How does a small protein grip a surface where greasy side chains lie among charged ones? Covering hydrocarbon is generally favorable, but taking water away from a charge is costly unless a polar partner replaces it. A largely helical site on a STAS domain-containing protein from Acidobacteriota poses this problem for a 64-residue minibinder.

Target sequence: MPTNITQMEDVERGKTVLRVSGELMHSDAELLERIAVDLRNTNGKNLTLDLADLSFMDSDAASIVKRMESEHGFEIEGLQFFLQKVVDDAENRHK

Starting binder: DSFKIRLLRLRKRVYKEGGNTIIIYFIEFEHDGQRYLLIVTIRIDAKTGERRVIDFDIFRLPDQ

Here is the predicted structure of the unmutated complex.
Amino acid sequence: MPTNITQMEDVERGKTVLRVSGELMHSDAELLERIAVDLRNTNGKNLTLDLADLSFMDSDAASIVKRMESEHGFEIEGLQFFLQKVVDDAENRHK
Amino acid sequence: DSFKIRLLRLRKRVYKEGGNTIIIYFIEFEHDGQRYLLIVTIRIDAKTGERRVIDFDIFRLPDQ
């Protein structure tokens, strides 16, 4: 499943949202980081990454996502939901 | 289905920390012929019962 990155505007909250779906691989995460940095530099707006629809994230991509939050200060939403879903699915399959 | 992860092993450890419950999941899986270890740490709040991921790591495992 290829990565899909969609830019949306949350007019009520005055922020831009990057919604990510599919499988986030290393190169896709590098692209995502570049897009996010360019948007912040251009718009000066607070930017949110919505990762709730991810189906997979490889180890290199995970490192980049963590860097986007810790070093660049991007707001990340849906990661809790994605990770808890993976855990729940694994527990169900284990049974 | 778009979910392409094959579960290889699931283990967990449960313990208490300051009244909260900590669960550490160790999920070994395969995706596109590559093995990975996902470690997810969850805290369950003693007062509210709220479940929250507090840490995660993904490691690519060697073929050997």

All structures and binding outcomes here are computed predictions, with no experimental measurements behind them. Each design is made from and compared with the working design, the best one so far. Edits always refer to the binder.

What is the expected binding outcome of K4N/Y25F/I27L/Y36F?

Prediction: Probably diminished binding. Binder F25 still lies against target V87 and E91, but without the tyrosine hydroxyl it cannot hydrogen-bond to E91. Binder F36 likewise keeps target F56 while losing D58. Binder L27 retains target V87 and A90, and binder N4 adds only glancing contact. Removing hydroxyls beside acidic residues may be the cost, though no edit is isolated. The starting binder remains the working design.

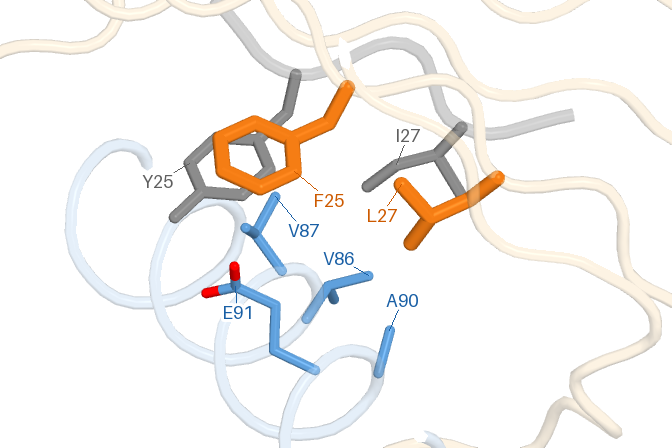
I27L and Y25F beside target V86, V87, A90 and E91, with old side chains gray, new ones orange and target residues blue. Each close-up shows one of several predicted models, with close polar atoms joined by dashes; the description keeps to bonds found in a majority of the models.

Does binding survive F56Q/D57W intact?

Prediction: No, it weakens greatly, and the binder cannot be placed reliably on the target. In the working design, binder F56 on strand 4 nestles among target M57, A62, K66, L79 and L83, while binder D57 forms a salt bridge with target K66. Glutamine probably suits that mostly nonpolar patch poorly, and tryptophan cannot replace the negative charge. Both edits are dropped.

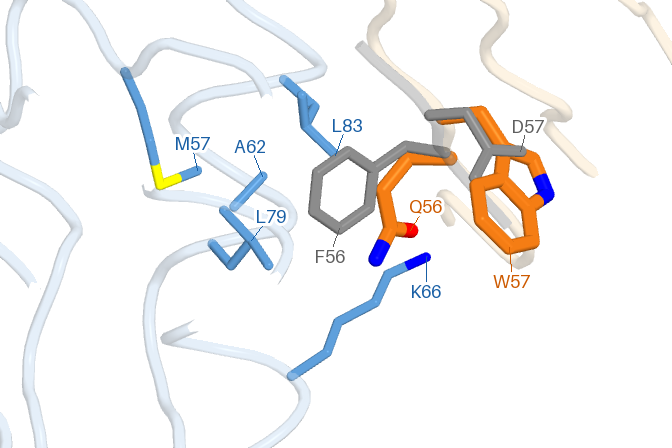
F56Q and D57W with target M57, A62, K66, L79 and L83.

Does S2L/I5M/F56W/I58M make this binder stickier to the target?

Prediction: Yes, stickier. In the binder's opening loop, L2 now rests against target K85, and binder M5 reaches target F56. Binder W56 presents a larger ring to the same partners as before, while binder M58 keeps target S59 and exchanges M57 and A62 for D58. Binder I27 and L38 also gain target V86 and L83, respectively. Broader nonpolar contact plausibly outweighs the lost salt bridge between binder R51 and target D88. All four edits enter the working design.

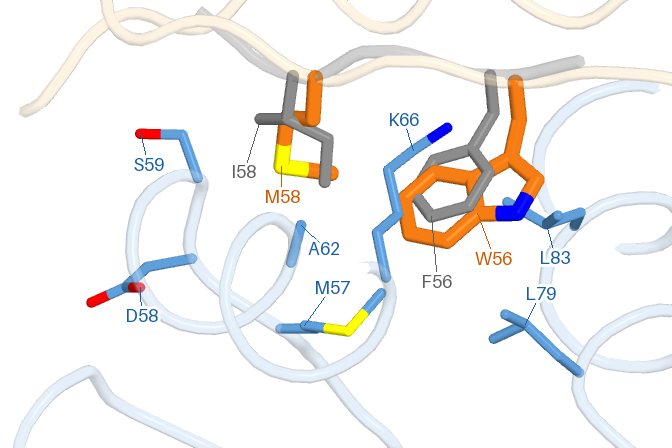
F56W and I58M with target M57, D58, S59, A62, K66, L79 and L83.

Rate F3E/W56F: helps, hurts, or neutral?

Prediction: Neutral. Binder position 3 only grazes the target with either side chain. Phenylalanine at binder position 56 loses target A62 but keeps M57, L79, L83 and the backbone hydrogen bond with K66. Either aromatic ring seems adequate, suggesting that tryptophan alone does not account for the preceding gain. The working design is unchanged.

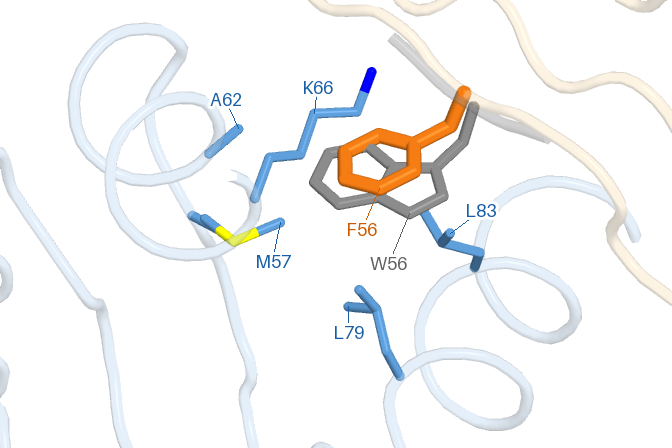
W56F among target M57, A62, K66, L79 and L83.

What is the expected binding outcome of I27K/F29V/I42V/V53K?

Prediction: Probably greatly diminished binding. The binder shifts on the target. Where binder I27 covers target V86, V87 and A90, lysine keeps only V86, and V53K gives up target Q80, L83 and Q84. The smaller valines at binder positions 29 and 42 lose target F56 and most contact with V87, respectively. Adding charge to a nonpolar face while shrinking its side chains likely spoils the fit. None of this carries forward.

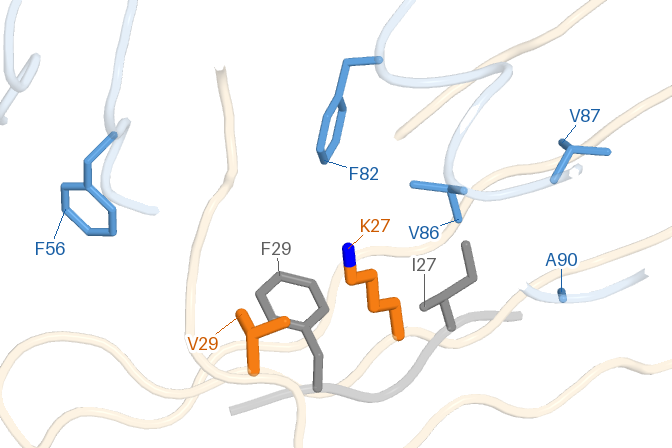
I27K and F29V near target F56, F82, V86, V87 and A90.

Does binding survive L2F/R9L/I27R/R51F intact?

Prediction: No, it weakens sharply. No trustworthy bound arrangement emerges, so only the old contacts offer clues. Binder R9 and R51 have little or no contact to lose, and binder L2 leans on target K85. I27R is the natural suspect, since it again puts a charge opposite target V86, V87 and A90, but the other edits may contribute. The set is discarded.

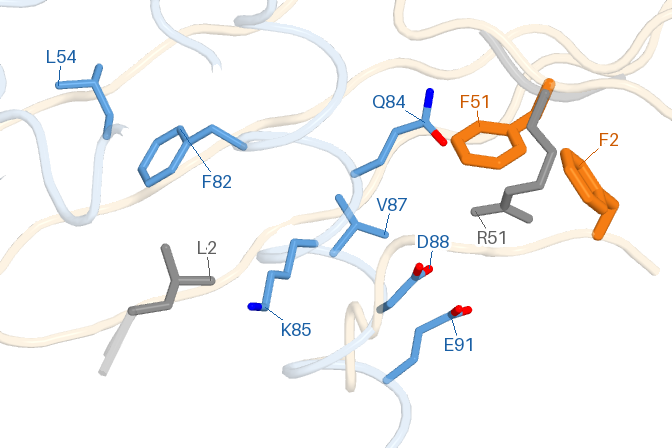
L2F and R51F laid onto the working design's pose, near target F82, Q84, K85, V87 and D88.

Does I27Q/R52P make this binder stickier to the target?

Prediction: No, far less sticky. Binder Q27 hydrogen-bonds to target R93 but abandons V86, V87 and A90, so even an uncharged polar group appears a poor substitute for isoleucine. Binder R52 has only faint contacts to lose, yet proline lacks a backbone NH and could distort strand 4. Neither edit is kept.

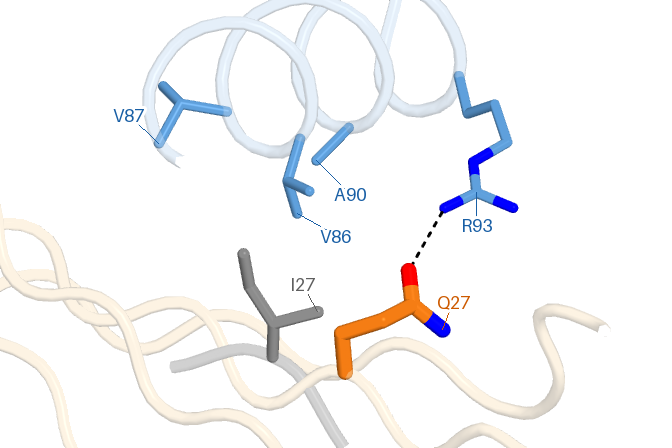
I27Q with target V86, V87, A90 and R93.

Rate D1G/M5F/H31M/R60K: helps, hurts, or neutral?

Prediction: Hurts. Binder M31 still meets target E23 and F56 but loses histidine's hydrogen bond to E23. Binder F5 leaves target F56 and lies along R93, and D1G removes a faint touch on target S55. Binder I27 and L38 also lose target V86 and L83, respectively. A new salt bridge from binder K60 to target D60 apparently cannot repay these losses, and the working design stands.

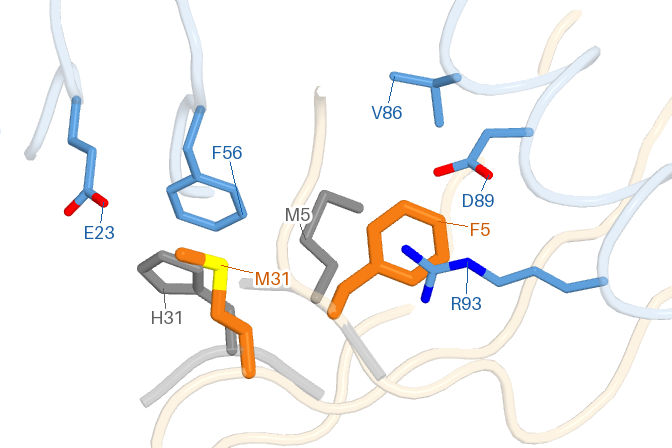
M5F and H31M near target E23, F56, V86, D89 and R93.

What is the expected binding outcome of Y25S/I27L/I42V/R51P?

Prediction: Probably much diminished binding. Serine at binder position 25 hardly reaches target V87 and E91, forfeiting both tyrosine's broad contact and its hydrogen bond. Binder V42 also loses target V87, while binder L27 keeps all of isoleucine's partners. Thinner coverage of this target helix is a likely cause, and R51P, though marginal to the interface, may disturb strand 4. The edits are set aside.

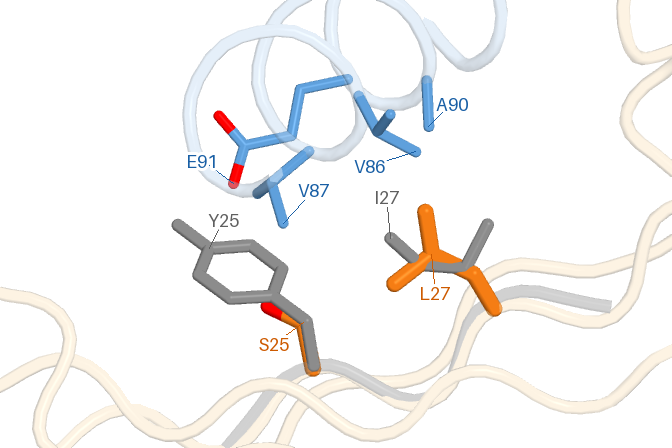
I27L and Y25S facing target V86, V87, A90 and E91.

Does binding survive L2K/L10A/K12R/W56F intact?

Prediction: Yes, essentially intact. Binder F56 keeps the same partners as tryptophan. However, L2K loses target K85, K12R loses the salt bridge to target E91, and L10A trades contact with target A90, E91 and H94 for a backbone hydrogen bond with H94. The contacts do not explain why this costs so little. With no gain, the working design stays as it is.

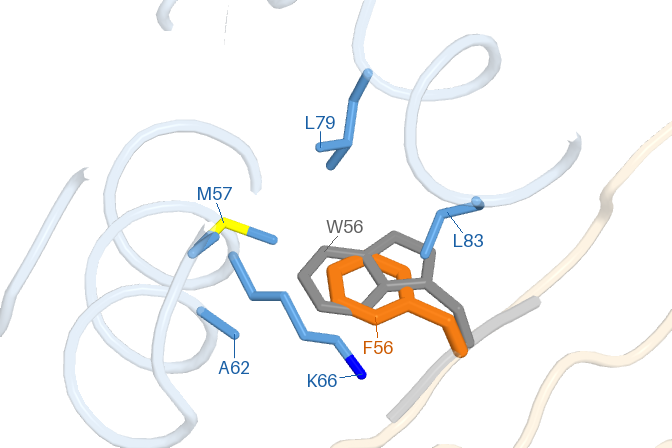
W56F beside target M57, A62, K66, L79 and L83.

Does F3N/H31K make this binder stickier to the target?

Prediction: Yes, stickier. On strand 2, binder K31 turns histidine's hydrogen bond with target E23 into a salt bridge and stays against target F56. Lysine plausibly suits this spot because it offers a hydrocarbon stem to the ring and a positive tip to the acid. Binder position 3 merely goes from brushing target S55 to brushing R93, although its contribution cannot be excluded. Both edits join the working design.

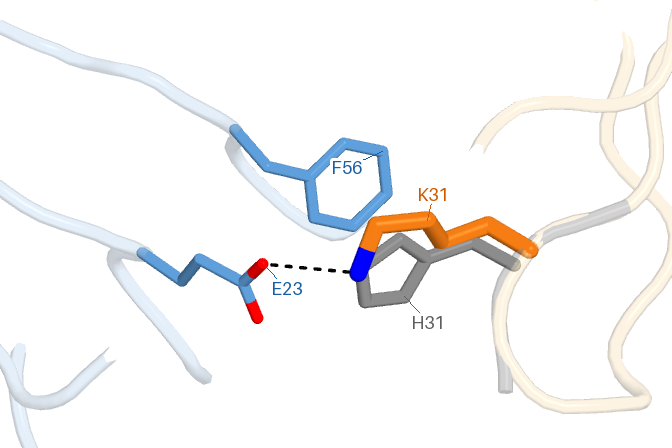
H31K with target E23 and F56.

Rate D1Y/L10M: helps, hurts, or neutral?

Prediction: Neutral. Binder Y1 gives up aspartate's contact with target S55. On strand 1, binder M10 keeps leucine's hold on target A90 and E91 but not H94. Together with the earlier alanine, this suggests that binder position 10 is fairly tolerant. Neither edit is adopted.

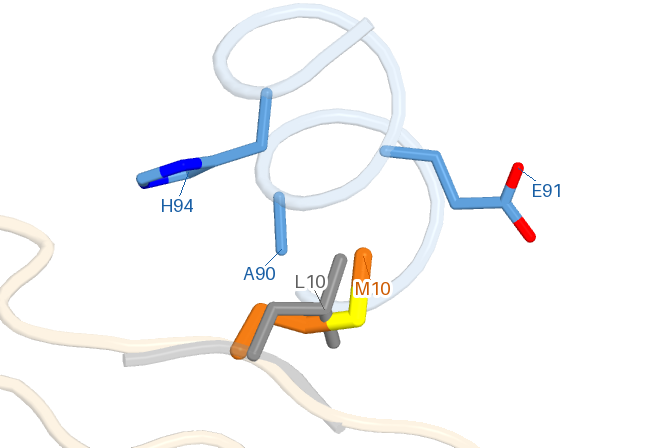
L10M against target A90, E91 and H94.

What is the expected binding outcome of L10Y/Y25N/F29L/V53L?

Prediction: Probably diminished binding. Binder N25 keeps target V87 but loses E91, which now takes a hydrogen bond from binder Y10. Binder L29 only skims target F56, and binder L53 loses target Q84 and the backbone hydrogen bond with Q80. Supplying target E91 with another partner does not seem to offset the poorer fit elsewhere. The working design is retained.

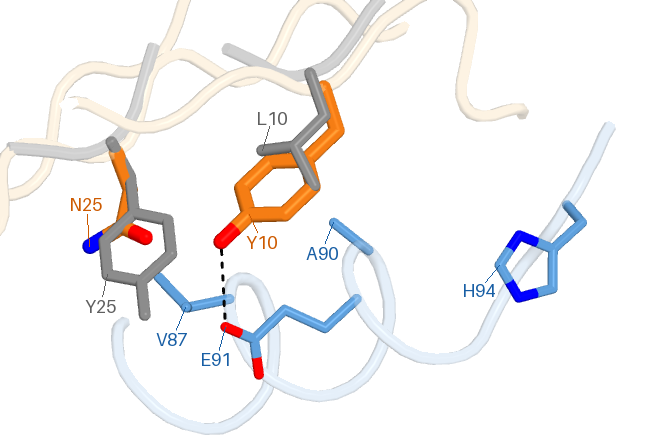
L10Y and Y25N near target V87, A90, E91 and H94.

Does binding survive L38T/R52Q intact?

Prediction: No, it weakens. Binder L38 on strand 3 sits against target L83 and V86, whereas the shorter, more polar threonine holds neither. Binder M5 also loses target V86. Since binder position 52 only brushes target Q80 and Q84 before and after, the missing leucine is the likelier cause. Both edits are dropped.

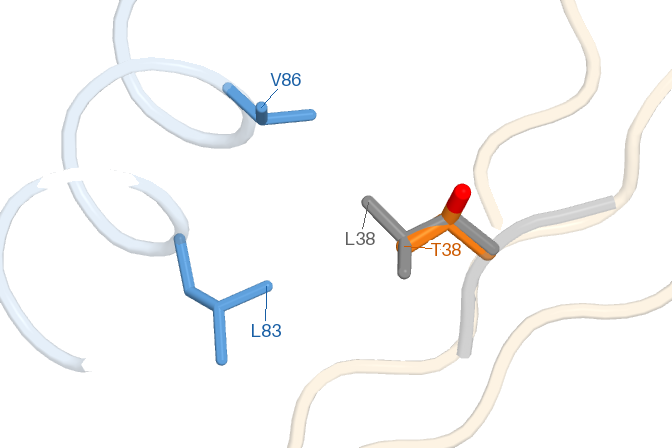
L38T opposite target L83 and V86.

Does Y25Q/D32Y make this binder stickier to the target?

Prediction: No, much less sticky. D32Y replaces a negative charge close to target E23 with a side chain that touches and hydrogen-bonds to it, which looks favorable. Binder Q25 keeps target V87 and the hydrogen bond to E91, but no longer lies against E91. Binder L2 also loses target K85, V86 and D89. Tyrosine's ring may matter at binder position 25, though the contacts only partly explain so large a drop. Neither edit carries forward.

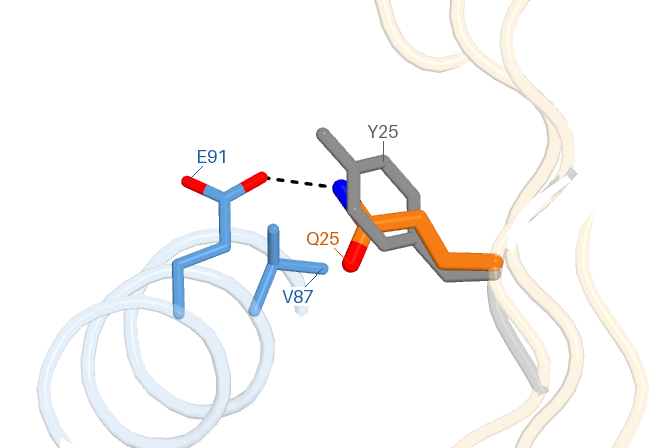
Y25Q with target V87 and E91.

Rate Y25R/F29V/K31W/Y36L: helps, hurts, or neutral?

Prediction: Hurts, badly. Binder R25 forms a salt bridge with target E91, but binder K12 loses its own. Binder W31 reaches target F82 and V86 at the expense of the salt bridge to E23. Meanwhile, binder positions 5, 29 and 36 all lose target F56. Dismantling much of the cluster around that ring probably outweighs the gains, and the working design stands.

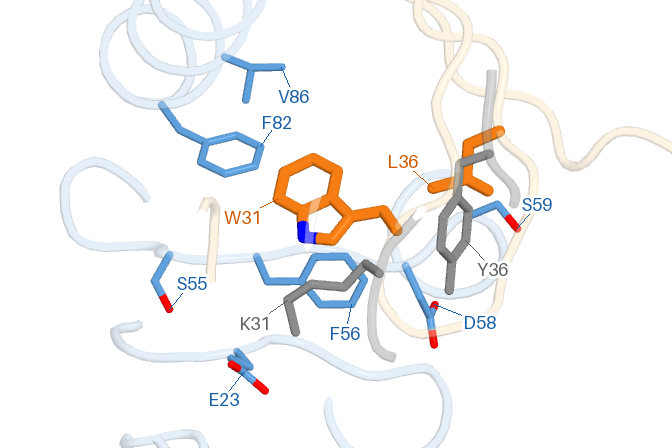
K31W and Y36L among target E23, F56, D58, S59, F82 and V86.

What is the expected binding outcome of D1S/K31H?

Prediction: Probably unchanged binding. Binder S1 touches target S55 more lightly than aspartate does. Binder H31 keeps target F56 and returns from a salt bridge to a hydrogen bond with E23. Either polar partner may therefore serve, which cautions against crediting lysine alone for the earlier gain, although the present edits could offset each other. Neither is kept.

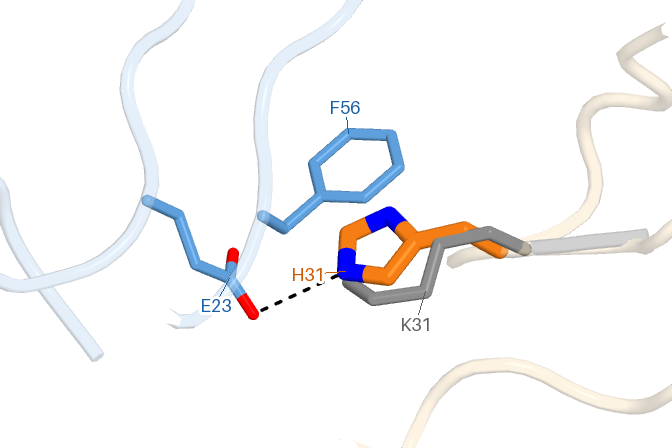
K31H beside target E23 and F56.

Does binding survive D1S/K4G intact?

Prediction: Yes, and it improves. Binder S1 leaves target S55 and just grazes R93, while binder position 4 makes no lasting contact either way. Their neighbors change more: binder N3 now hydrogen-bonds to the backbone of target S55, and binder M5 gains target F82, although backbone hydrogen bonds with target R93 and Q80 disappear. Glycine's flexibility may let the loop settle differently, but its effect is not isolated. Both edits are kept.

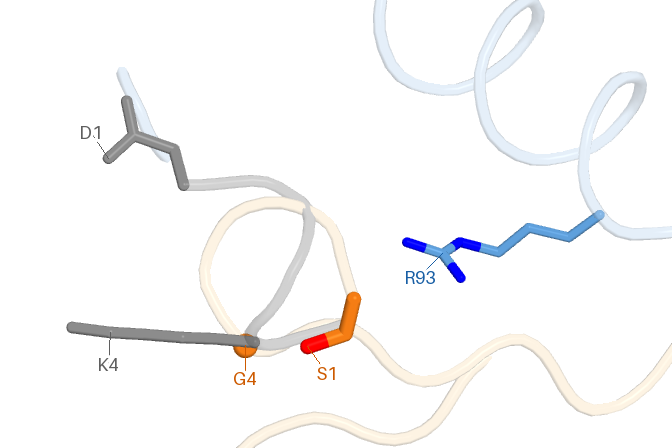
D1S and K4G near target R93, with the previous binder laid onto the new pose.

This last design is the best overall. It carries D1S/S2L/F3N/K4G/I5M/H31K/F56W/I58M, has a confidently modelled interface, and is predicted to bind far better than the starting binder.

Final binder: SLNGMRLLRLRKRVYKEGGNTIIIYFIEFEKDGQRYLLIVTIRIDAKTGERRVIDWDMFRLPDQ

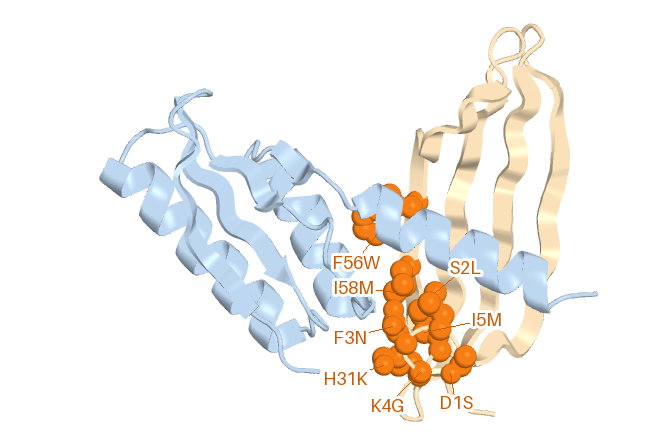
The whole final complex, with the target pale blue, the binder pale orange and side chains that differ from the start as orange spheres.

What does this target want from a binder? The predictions favor a nonpolar sheet face over target L83, V86, V87 and A90, supplied by binder I27, L38, V40, I42 and V53. Beside it, they favor tyrosine at binder position 25, with a ring for target V87 and a hydroxyl for E91. Every design replacing binder Y25 or I27 fares worse, although always with other edits present.

At binder position 56, either phenylalanine or tryptophan suits the patch around target M57, L79 and L83, with binder D57 alongside to pair with target K66. Around target F56, the favored designs keep binder M5 and the aromatic F29 and Y36, plus lysine or histidine at binder position 31 to engage target E23. Binder position 10 is more forgiving, and every predicted improvement includes an edit in the opening loop.

The predictions argue against charged or polar side chains at binder position 27, smaller ones at 25, 29 or 38, and probably proline in strand 4. A new salt bridge or hydrogen bond should not be expected to rescue a design that gives up the central nonpolar contacts.